An aspartate on one helix of the DUF503 domain-containing protein from Mesotoga offers its carboxylate to a nanobody loop. Beside that helix runs a strand rich in glutamates, and together they form most of the site we are looking at.

Here is the target: MHVGYVTYLLRLYGISSLKEKRSIIRPILSDLRRNFNASVVETGKHDSKLEAEITVSMVACKRSELDSLFQSVWQRMIWNGVEVYGEEGEIW

And here is the starting nanobody: EVQLVESGGGLVQPGGSLRLSCAASGFTHRPFAMSWVRQAPGKGLEWIGRIFGGGNTDYNPSLKSLVTISRDNSKNTLYLQMNSLRAEDTATYYCATGETGTGGEIGFAYWGQGTTVTVSS

In silico complex, binder last:
Amino acid sequence: MHVGYVTYLLRLYGISSLKEKRSIIRPILSDLRRNFNASVVETGKHDSKLEAEITVSMVACKRSELDSLFQSVWQRMIWNGVEVYGEEGEIW
Amino acid sequence: EVQLVESGGGLVQPGGSLRLSCAASGFTHRPFAMSWVRQAPGKGLEWIGRIFGGGNTDYNPSLKSLVTISRDNSKNTLYLQMNSLRAEDTATYYCATGETGTGGEIGFAYWGQGTTVTVSS
Repeated sequence: MHVGYVTYLLRLYGISSLKEKRSIIRPILSDLRRNFNASVVETGKHDSKLEAEITVSMVACKRSELDSLFQSVWQRMIWNGVEVYGEEGEIW
Repeated sequence: EVQLVESGGGLVQPGGSLRLSCAASGFTHRPFAMSWVRQAPGKGLEWIGRIFGGGNTDYNPSLKSLVTISRDNSKNTLYLQMNSLRAEDTATYYCATGETGTGGEIGFAYWGQGTTVTVSS
């Protein structure tokens, strides 16, 4: 059994207010929570209109499963129209 | 300060082998996915492959038989093993992380300065 997390560093474009940022980020959080058996939290950059941080944690039987799941999360973010410029985390 | 530092480059004869290293430091957390990219003199960037925190690897299909990527999470170090080197493998080799976007273009938020490999008799 392995546990892991990844913090995804997001860059946002064309955002004029934090309200507009929230309208982009909240659907992403909901999409991830619906499609992954994961804990999903916005963990930083709350006051930035240009960036966001979303942290996802999951458990799996194999390290390779976690790698695949975190890559799937990365793809879901791109599919939701945000740019990811960093992924930082650990598997135990 | 985020740093990626490559080492292990040098002159090698055709048919030889070489292992490159990349030491990562200054990240808030460990980089989860790390990549190798190379650039031959006068050519564009060529993605070699990447490794994830759990050990999974993806390779450029044209290079898959020649290279092996590994990492040591306890030392926060990335490795590239290259075998059966040819003159066309002469290039500057970079490690990179923070993969940006998709769509087939090579983009990373963080790059090392590179290490040069010359394959010549």

All the structures and binding effects that follow are computed estimates, which only experiments could confirm. Numbering is sequential along each chain and follows no antibody scheme.

Our aspartate is the target's D67, and it hydrogen-bonds to the backbone of G54, G55 and N56 in the binder's CDR2. CDR1 lies along the strand, where the binder's R30 and F32 pair backbone to backbone with target G89 and E87. From CDR3, T100 and A109 rest against target Y85. Each candidate is made from, and compared with, the best nanobody so far, which I call the reference.

We begin with H29K/G54Y. In CDR1, H29 packs against and hydrogen-bonds to target Y5 and E88, while G54 bonds to target D67. The pair is predicted to impair binding severely, and the nanobody has no reliable placement. Lysine lacks histidine's ring, and tyrosine may crowd a tight turn, but we cannot separate their effects.

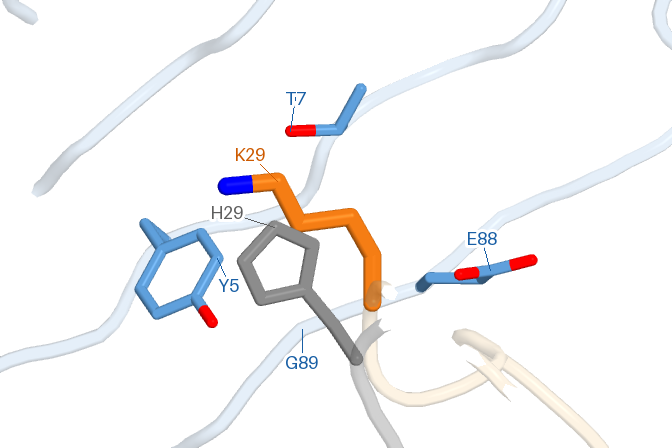
H29K overlaid on the reference pose, with the old side chain gray, the new one orange, and target Y5, T7, E88 and G89 blue. Dashes in these pictures mark polar contacts in a single prediction; the text follows the consensus of the predictions, so the two can differ.

Next comes R30K/F52N. R30 forms a salt bridge with target E90, and F52, in CDR2, lies against target D67 and Q71. Predicted affinity decreases sharply, with no dependable pose to inspect. Lysine keeps the charge, so the cost may lie in losing arginine's reach, the phenyl ring's packing, or both.

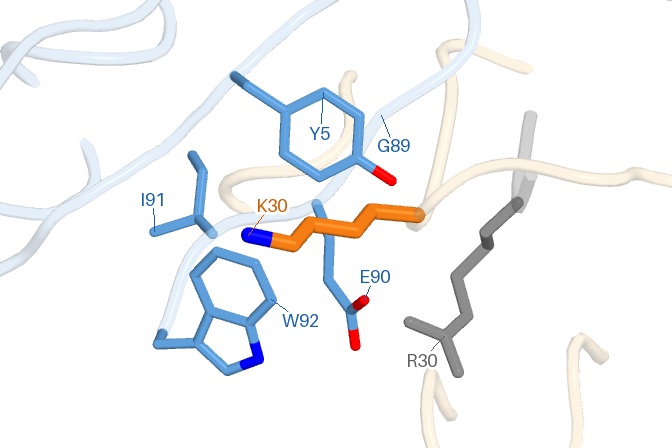
R30K overlaid on the reference pose near target G89, E90 and I91.

G98I/G101M enlarges two CDR3 glycines. G98 only grazes target Y85 and G86, and G101 grazes target W74, I78 and V84. This candidate underperforms in silico. I98 and M101 merely brush target Y85 and E83, respectively, and the binder's A33 stops packing against target E87. The added hydrophobic bulk seems to find nowhere to settle.

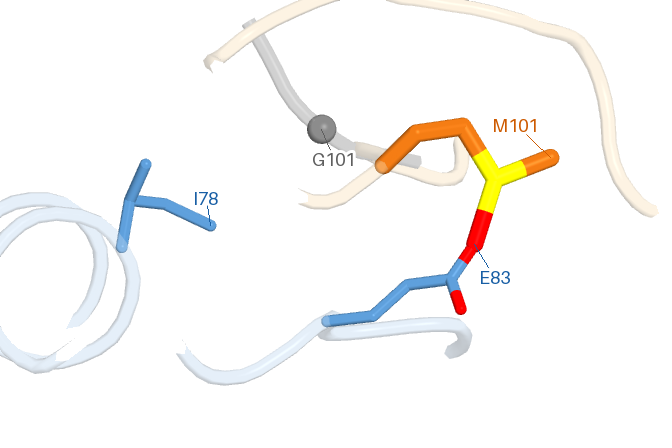
G101M beside target I78 and E83.

Now take G53N/E99Y. The binder's G53 lightly touches target D67 and I91, and E99, in CDR3, skims target W74, V84, Y85 and E87. These changes are predicted to impair binding greatly. No clear pose emerges, and such faint original contacts do little to explain why.

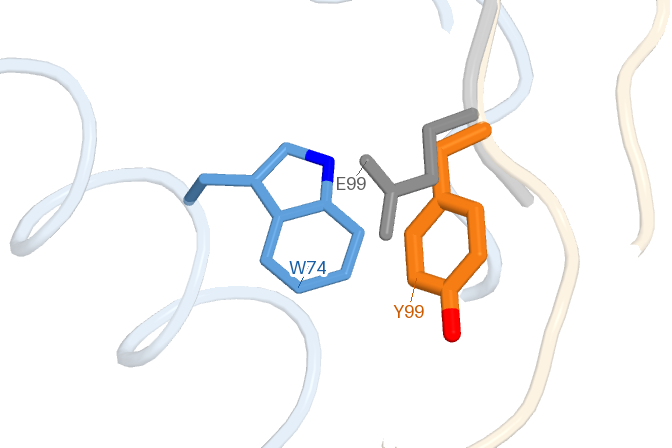
E99Y overlaid on the reference pose beside target W74.

In F32E/R50A, the phenylalanine being replaced sits among target V6, D67, F70, E87, E88 and I91, while R50, in CDR2, just reaches target Q71. Predicted affinity decreases steeply, and the complex cannot be modelled with confidence. A plausible reading is that glutamate gives up hydrophobic packing and brings negative charge to an acidic surface. Removing the arginine could add to that mismatch.

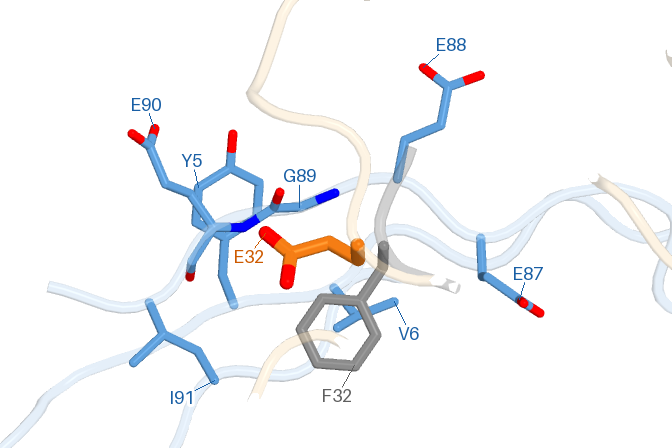
F32E overlaid on the reference pose among target V6, E87, E88 and I91.

Still working from the starting design, we have H29R/F52R. Recall that H29 contacts target Y5 and E88, and F52 lies on target D67 and Q71. This candidate outperforms the start by a wide margin in silico and becomes the reference. R29 loses the contacts with target Y5, but packs against target T7 and E88, keeps its backbone bond to the latter, and forms salt bridges with target E53 and E88. R52 preserves the helix packing and adds a salt bridge to target E87.

Elsewhere, F32 gains packing against target E90, the binder's G53 gains a backbone bond to target R63, and A33 loses its packing against target E87. Arginine probably suits this surface because its long stem can pack while its charged tip reaches a carboxylate. The changes arrive together, so they share the credit.

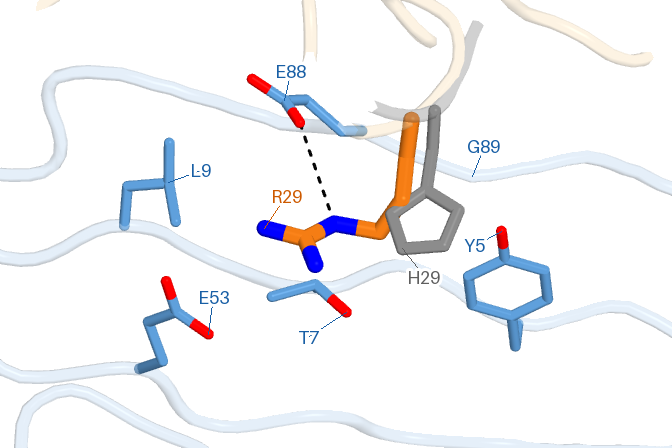
H29R with target Y5, T7, E53 and E88.

With both arginines in place, consider G53L/T102V. G53 has that backbone bond to target R63, and T102, in CDR3, makes no lasting contact. Predicted affinity decreases. L53 keeps the bond and packs against target G89, E90 and I91, but CDR1 rearranges its contacts: T28 gains a backbone bond to target E88, while R29 loses its salt bridges. The new packing may come at the expense of more useful charge pairing next door.

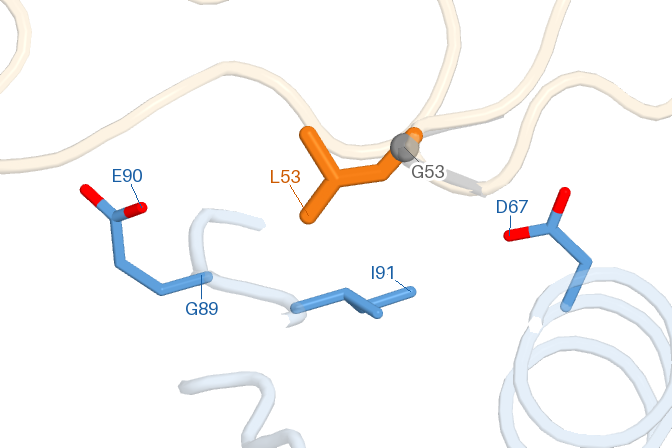
G53L with target D67, G89, E90 and I91.

R30S/R52F alters the residue whose backbone pairs with target G89, and restores phenylalanine where arginine bridges to target E87. It is predicted to impair binding heavily. S30 only grazes target R63 and G89. F52 still packs on the helix but cannot form a salt bridge, and G53 loses its bond to target R63. Looser strand pairing and the removal of positive charge are both likely contributors.

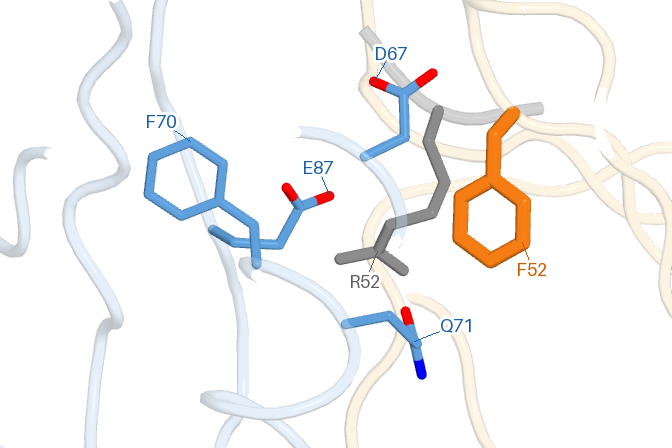
R52F with target D67, F70, Q71 and E87.

What about R29H/N56S? R29 bridges to target E53 and E88, and N56 packs against and hydrogen-bonds to target S64 and D67. The candidate underperforms badly in silico and has no trustworthy pose. Histidine, mostly neutral, would be unlikely to keep the salt bridges. Yet the starting design docks with H29, so shortening N56 may matter too.

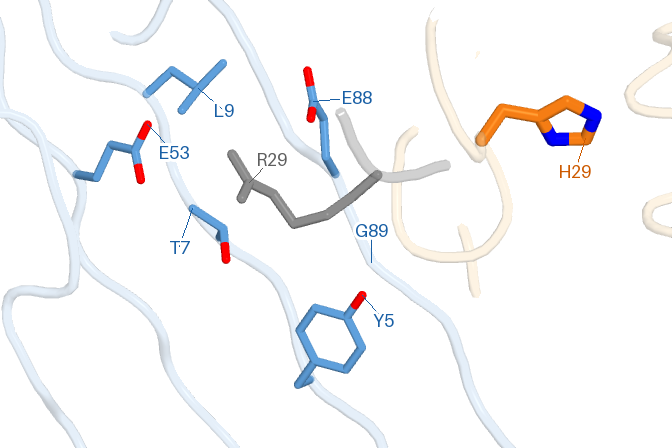
R29H overlaid on the reference pose near target T7, E53 and E88.

R52V/Y110N replaces the arginine touching target D67, Q71 and E87, along with a CDR3 tyrosine that brushes target Y85. Here predicted affinity decreases. V52 packs against target D67 alone, N110 remains a marginal contact, and G53 loses its bond to target R63. R50 gains a hydrogen bond to target Q71 and E99 packs against target W74, apparently without making up the difference. Valine may simply be too short for this position.

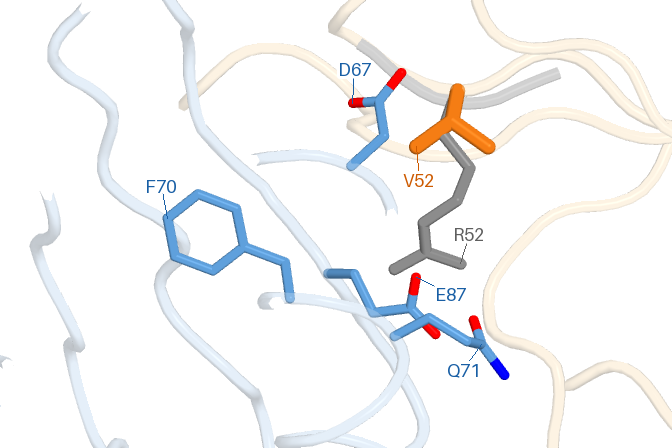
R52V with target D67, F70, Q71 and E87.

Within CDR3, G98Y/T100A enlarges one residue and trims another. In the reference, G98 skims target V84, Y85 and G86, and T100 skims target W74, E83 and V84. The pair is predicted to impair binding severely, leaving no credible docking. Those light contacts do not account for it, though the loop's shape may depend on the glycine.

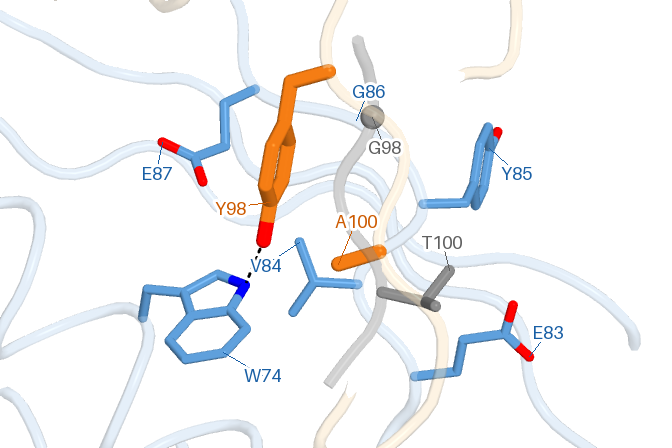
G98Y and T100A with target W74 and E83 through E87.

Then we have G55N/Y110P. G55 bonds through its backbone to target D67, and Y110 sits at the fringe of target Y85. Predicted affinity decreases greatly, and the binder's position becomes uncertain. Proline could distort the base of CDR3, or asparagine could fit poorly in the CDR2 turn.

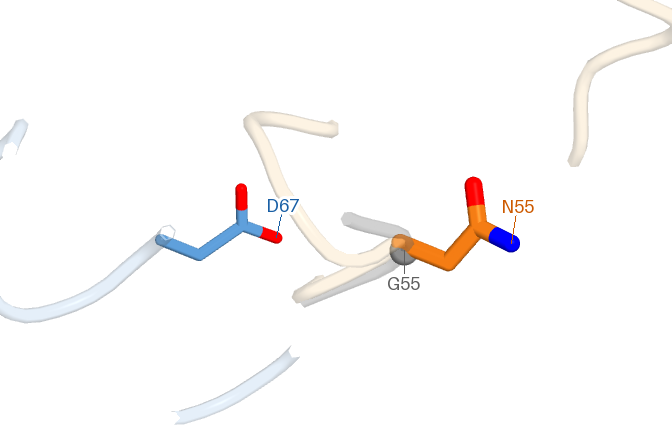
G55N overlaid on the reference pose beside target D67.

R29K/D58G exchanges the arginine paired with target E53 and E88 for another positive residue, and removes a CDR2 aspartate that grazes target Q71. In silico it underperforms by a large margin, with no settled pose. Charge alone may be insufficient at position 29, since lysine lacks arginine's broad, hydrogen-bonding tip. A glycine at 58 might also loosen CDR2.

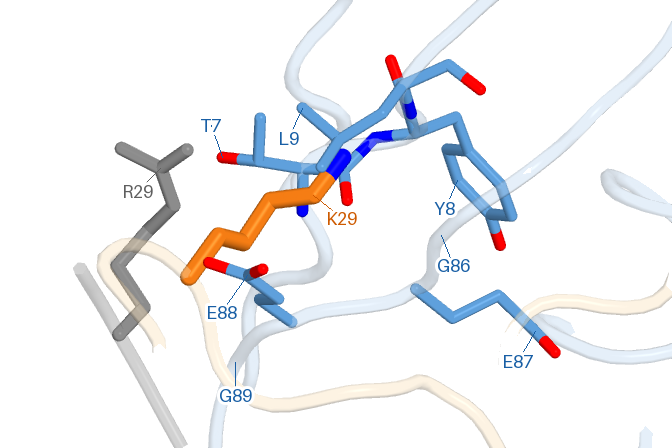
R29K overlaid on the reference pose near target T7, L9 and E88.

Both changes in R50N/G54L fall in CDR2, where R50 lightly touches target Q71 and the G54 backbone bonds to target D67. They are predicted to impair binding strongly, and no reliable complex results. Glycine allows backbone angles that other residues disfavor, so leucine may strain the turn, although R50N could contribute.

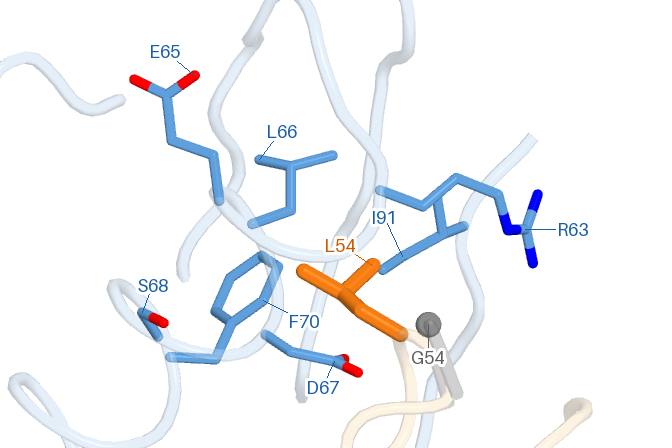
G54L overlaid on the reference pose near target R63, L66, D67 and I91.

G54Y/E99I alters the same glycine on target D67, together with E99, whose backbone bonds to target W74 in this reference. Predicted affinity decreases drastically, again without a convincing pose. Every candidate with a bulky residue at 54 has now fared this way. That suggests little room beside the helix, though each also carries a second change.

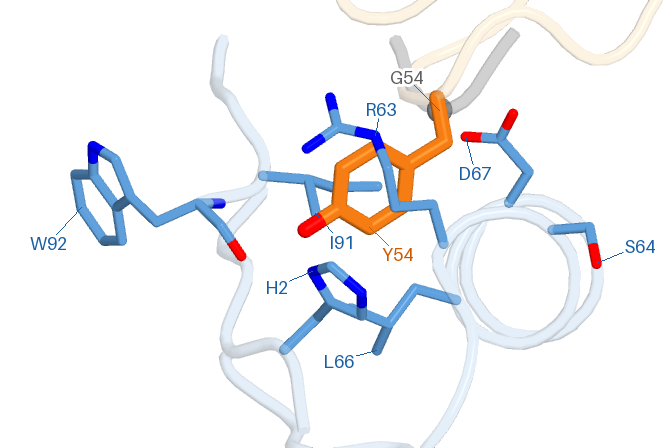
G54Y overlaid on the reference pose near target R63, S64, D67 and I91.

R29Y/G53Y puts tyrosines in place of the arginine bridging to target E53 and E88 and the glycine bonded to target R63. This candidate greatly underperforms in silico and cannot be placed with any certainty. A neutral ring cannot replace those salt bridges, and bulk at binder position 53 may disturb CDR1, as leucine appears to.

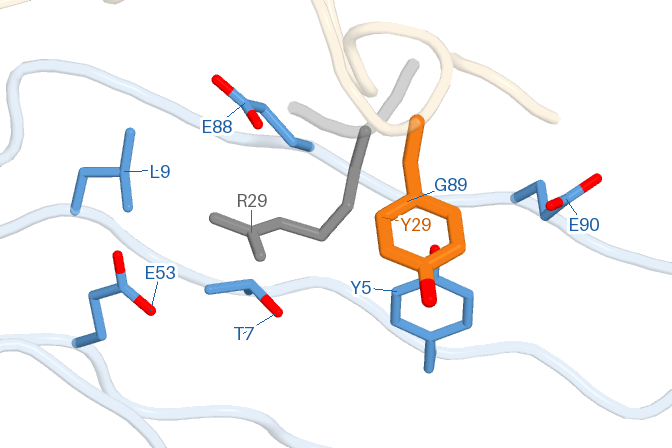
R29Y overlaid on the reference pose near target Y5, T7, E53 and E88.

Now consider A33V/G55A. A33, in CDR1, only brushes target E87, and G55 makes its backbone bond to target D67. The pair is predicted to improve binding, and it becomes the reference. V33 still just brushes target E87, A55 keeps the backbone bond, and R52 actually loses its salt bridge to target E87. So the contacts do not explain the gain. Slightly larger side chains may steady the loops, but that is conjecture.

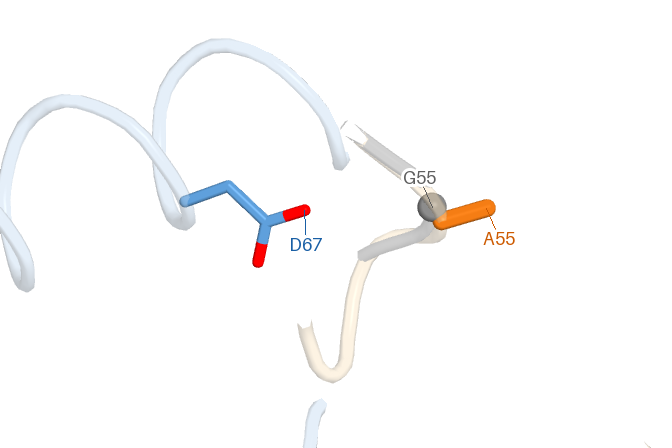
G55A beside target D67.

On that background comes F32T/G101Y. F32 nestles among target V6, F70 and the stretch from E87 to I91, while G101 grazes target W74. Predicted affinity decreases sharply, and no dependable pose is found. Threonine is probably too small to fill the space between helix and strand, though the new tyrosine may also interfere.

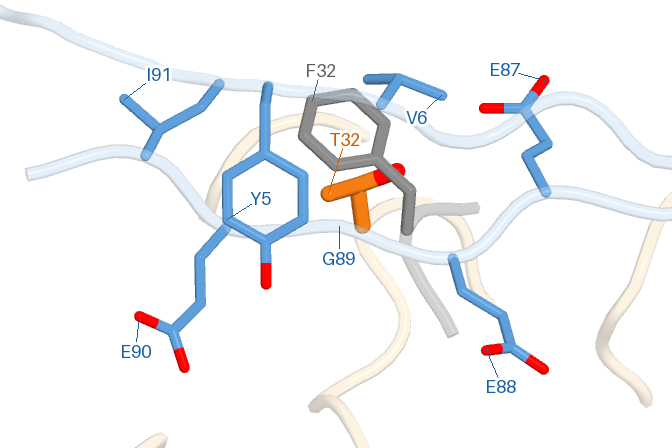
F32T with target V6, E87, E88 and I91.

F32R/T100Y replaces that same well-packed phenylalanine, along with T100, which now rests against target Y85. It is predicted to impair binding severely, with no clear docking. Arginine might complement the nearby glutamates, but it is presumably a poor partner for target V6, F70 and I91. Tyrosine at 100 could add crowding of its own.

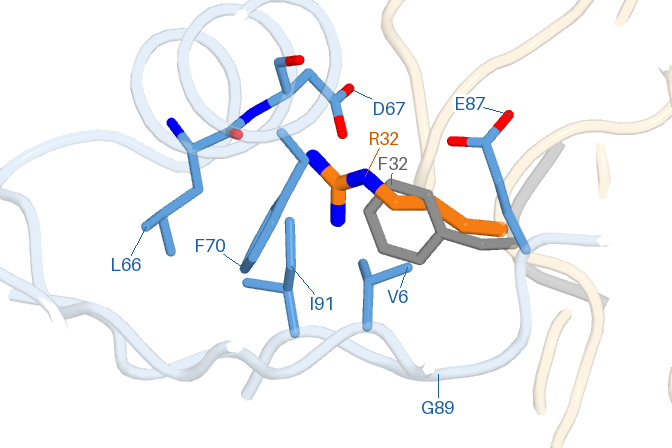
F32R overlaid on the reference pose among target V6, F70, E87 and I91.

The best design overall is therefore H29R/A33V/F52R/G55A, which far outperforms the start in silico and has a confidently predicted interface.

Its sequence is: EVQLVESGGGLVQPGGSLRLSCAASGFTRRPFVMSWVRQAPGKGLEWIGRIRGGANTDYNPSLKSLVTISRDNSKNTLYLQMNSLRAEDTATYYCATGETGTGGEIGFAYWGQGTTVTVSS

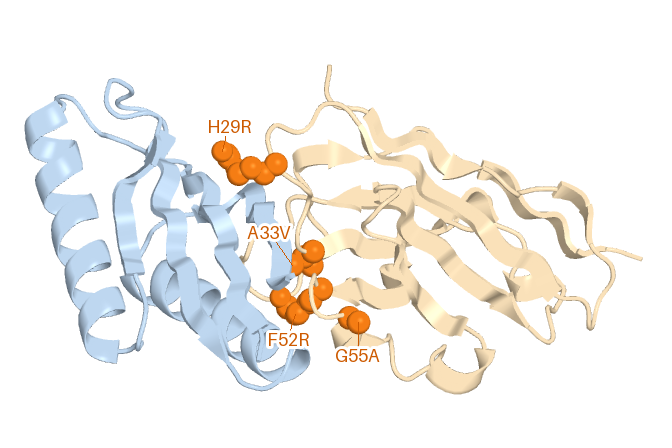
The whole final complex, with the target pale blue, the binder pale orange, and side chains that differ from the start as orange spheres.

So what does this target want from a binder? Along the strand, the predictions favor arginine at binder position 29, reaching target E53 and E88, and arginine at 30, pairing with the backbone of target G89 and the side chain of E90. They favor phenylalanine at 32, against target V6, F70 and I91. Candidates with an acidic, basic or small polar residue there all fare much worse.

At the helix, they favor arginine at binder position 52, long enough to pack across target D67 and Q71, although its salt bridge appears dispensable. After it comes a compact turn of G53, G54, A55 and N56, which hydrogen-bonds to target R63, S64 and D67. Valine at 33 and alanine at 55 are favored as a pair. CDR3 plays a lighter part, with T100 and A109 resting on target Y85.

Every candidate carries two changes, so these preferences for single positions remain inferences. With that caution, the predictions argue against bulk at binder positions 53, 54 and 98, against treating lysine as interchangeable with arginine, and against trading the hydrophobic ring at 32 for charge, however acidic the surrounding surface looks.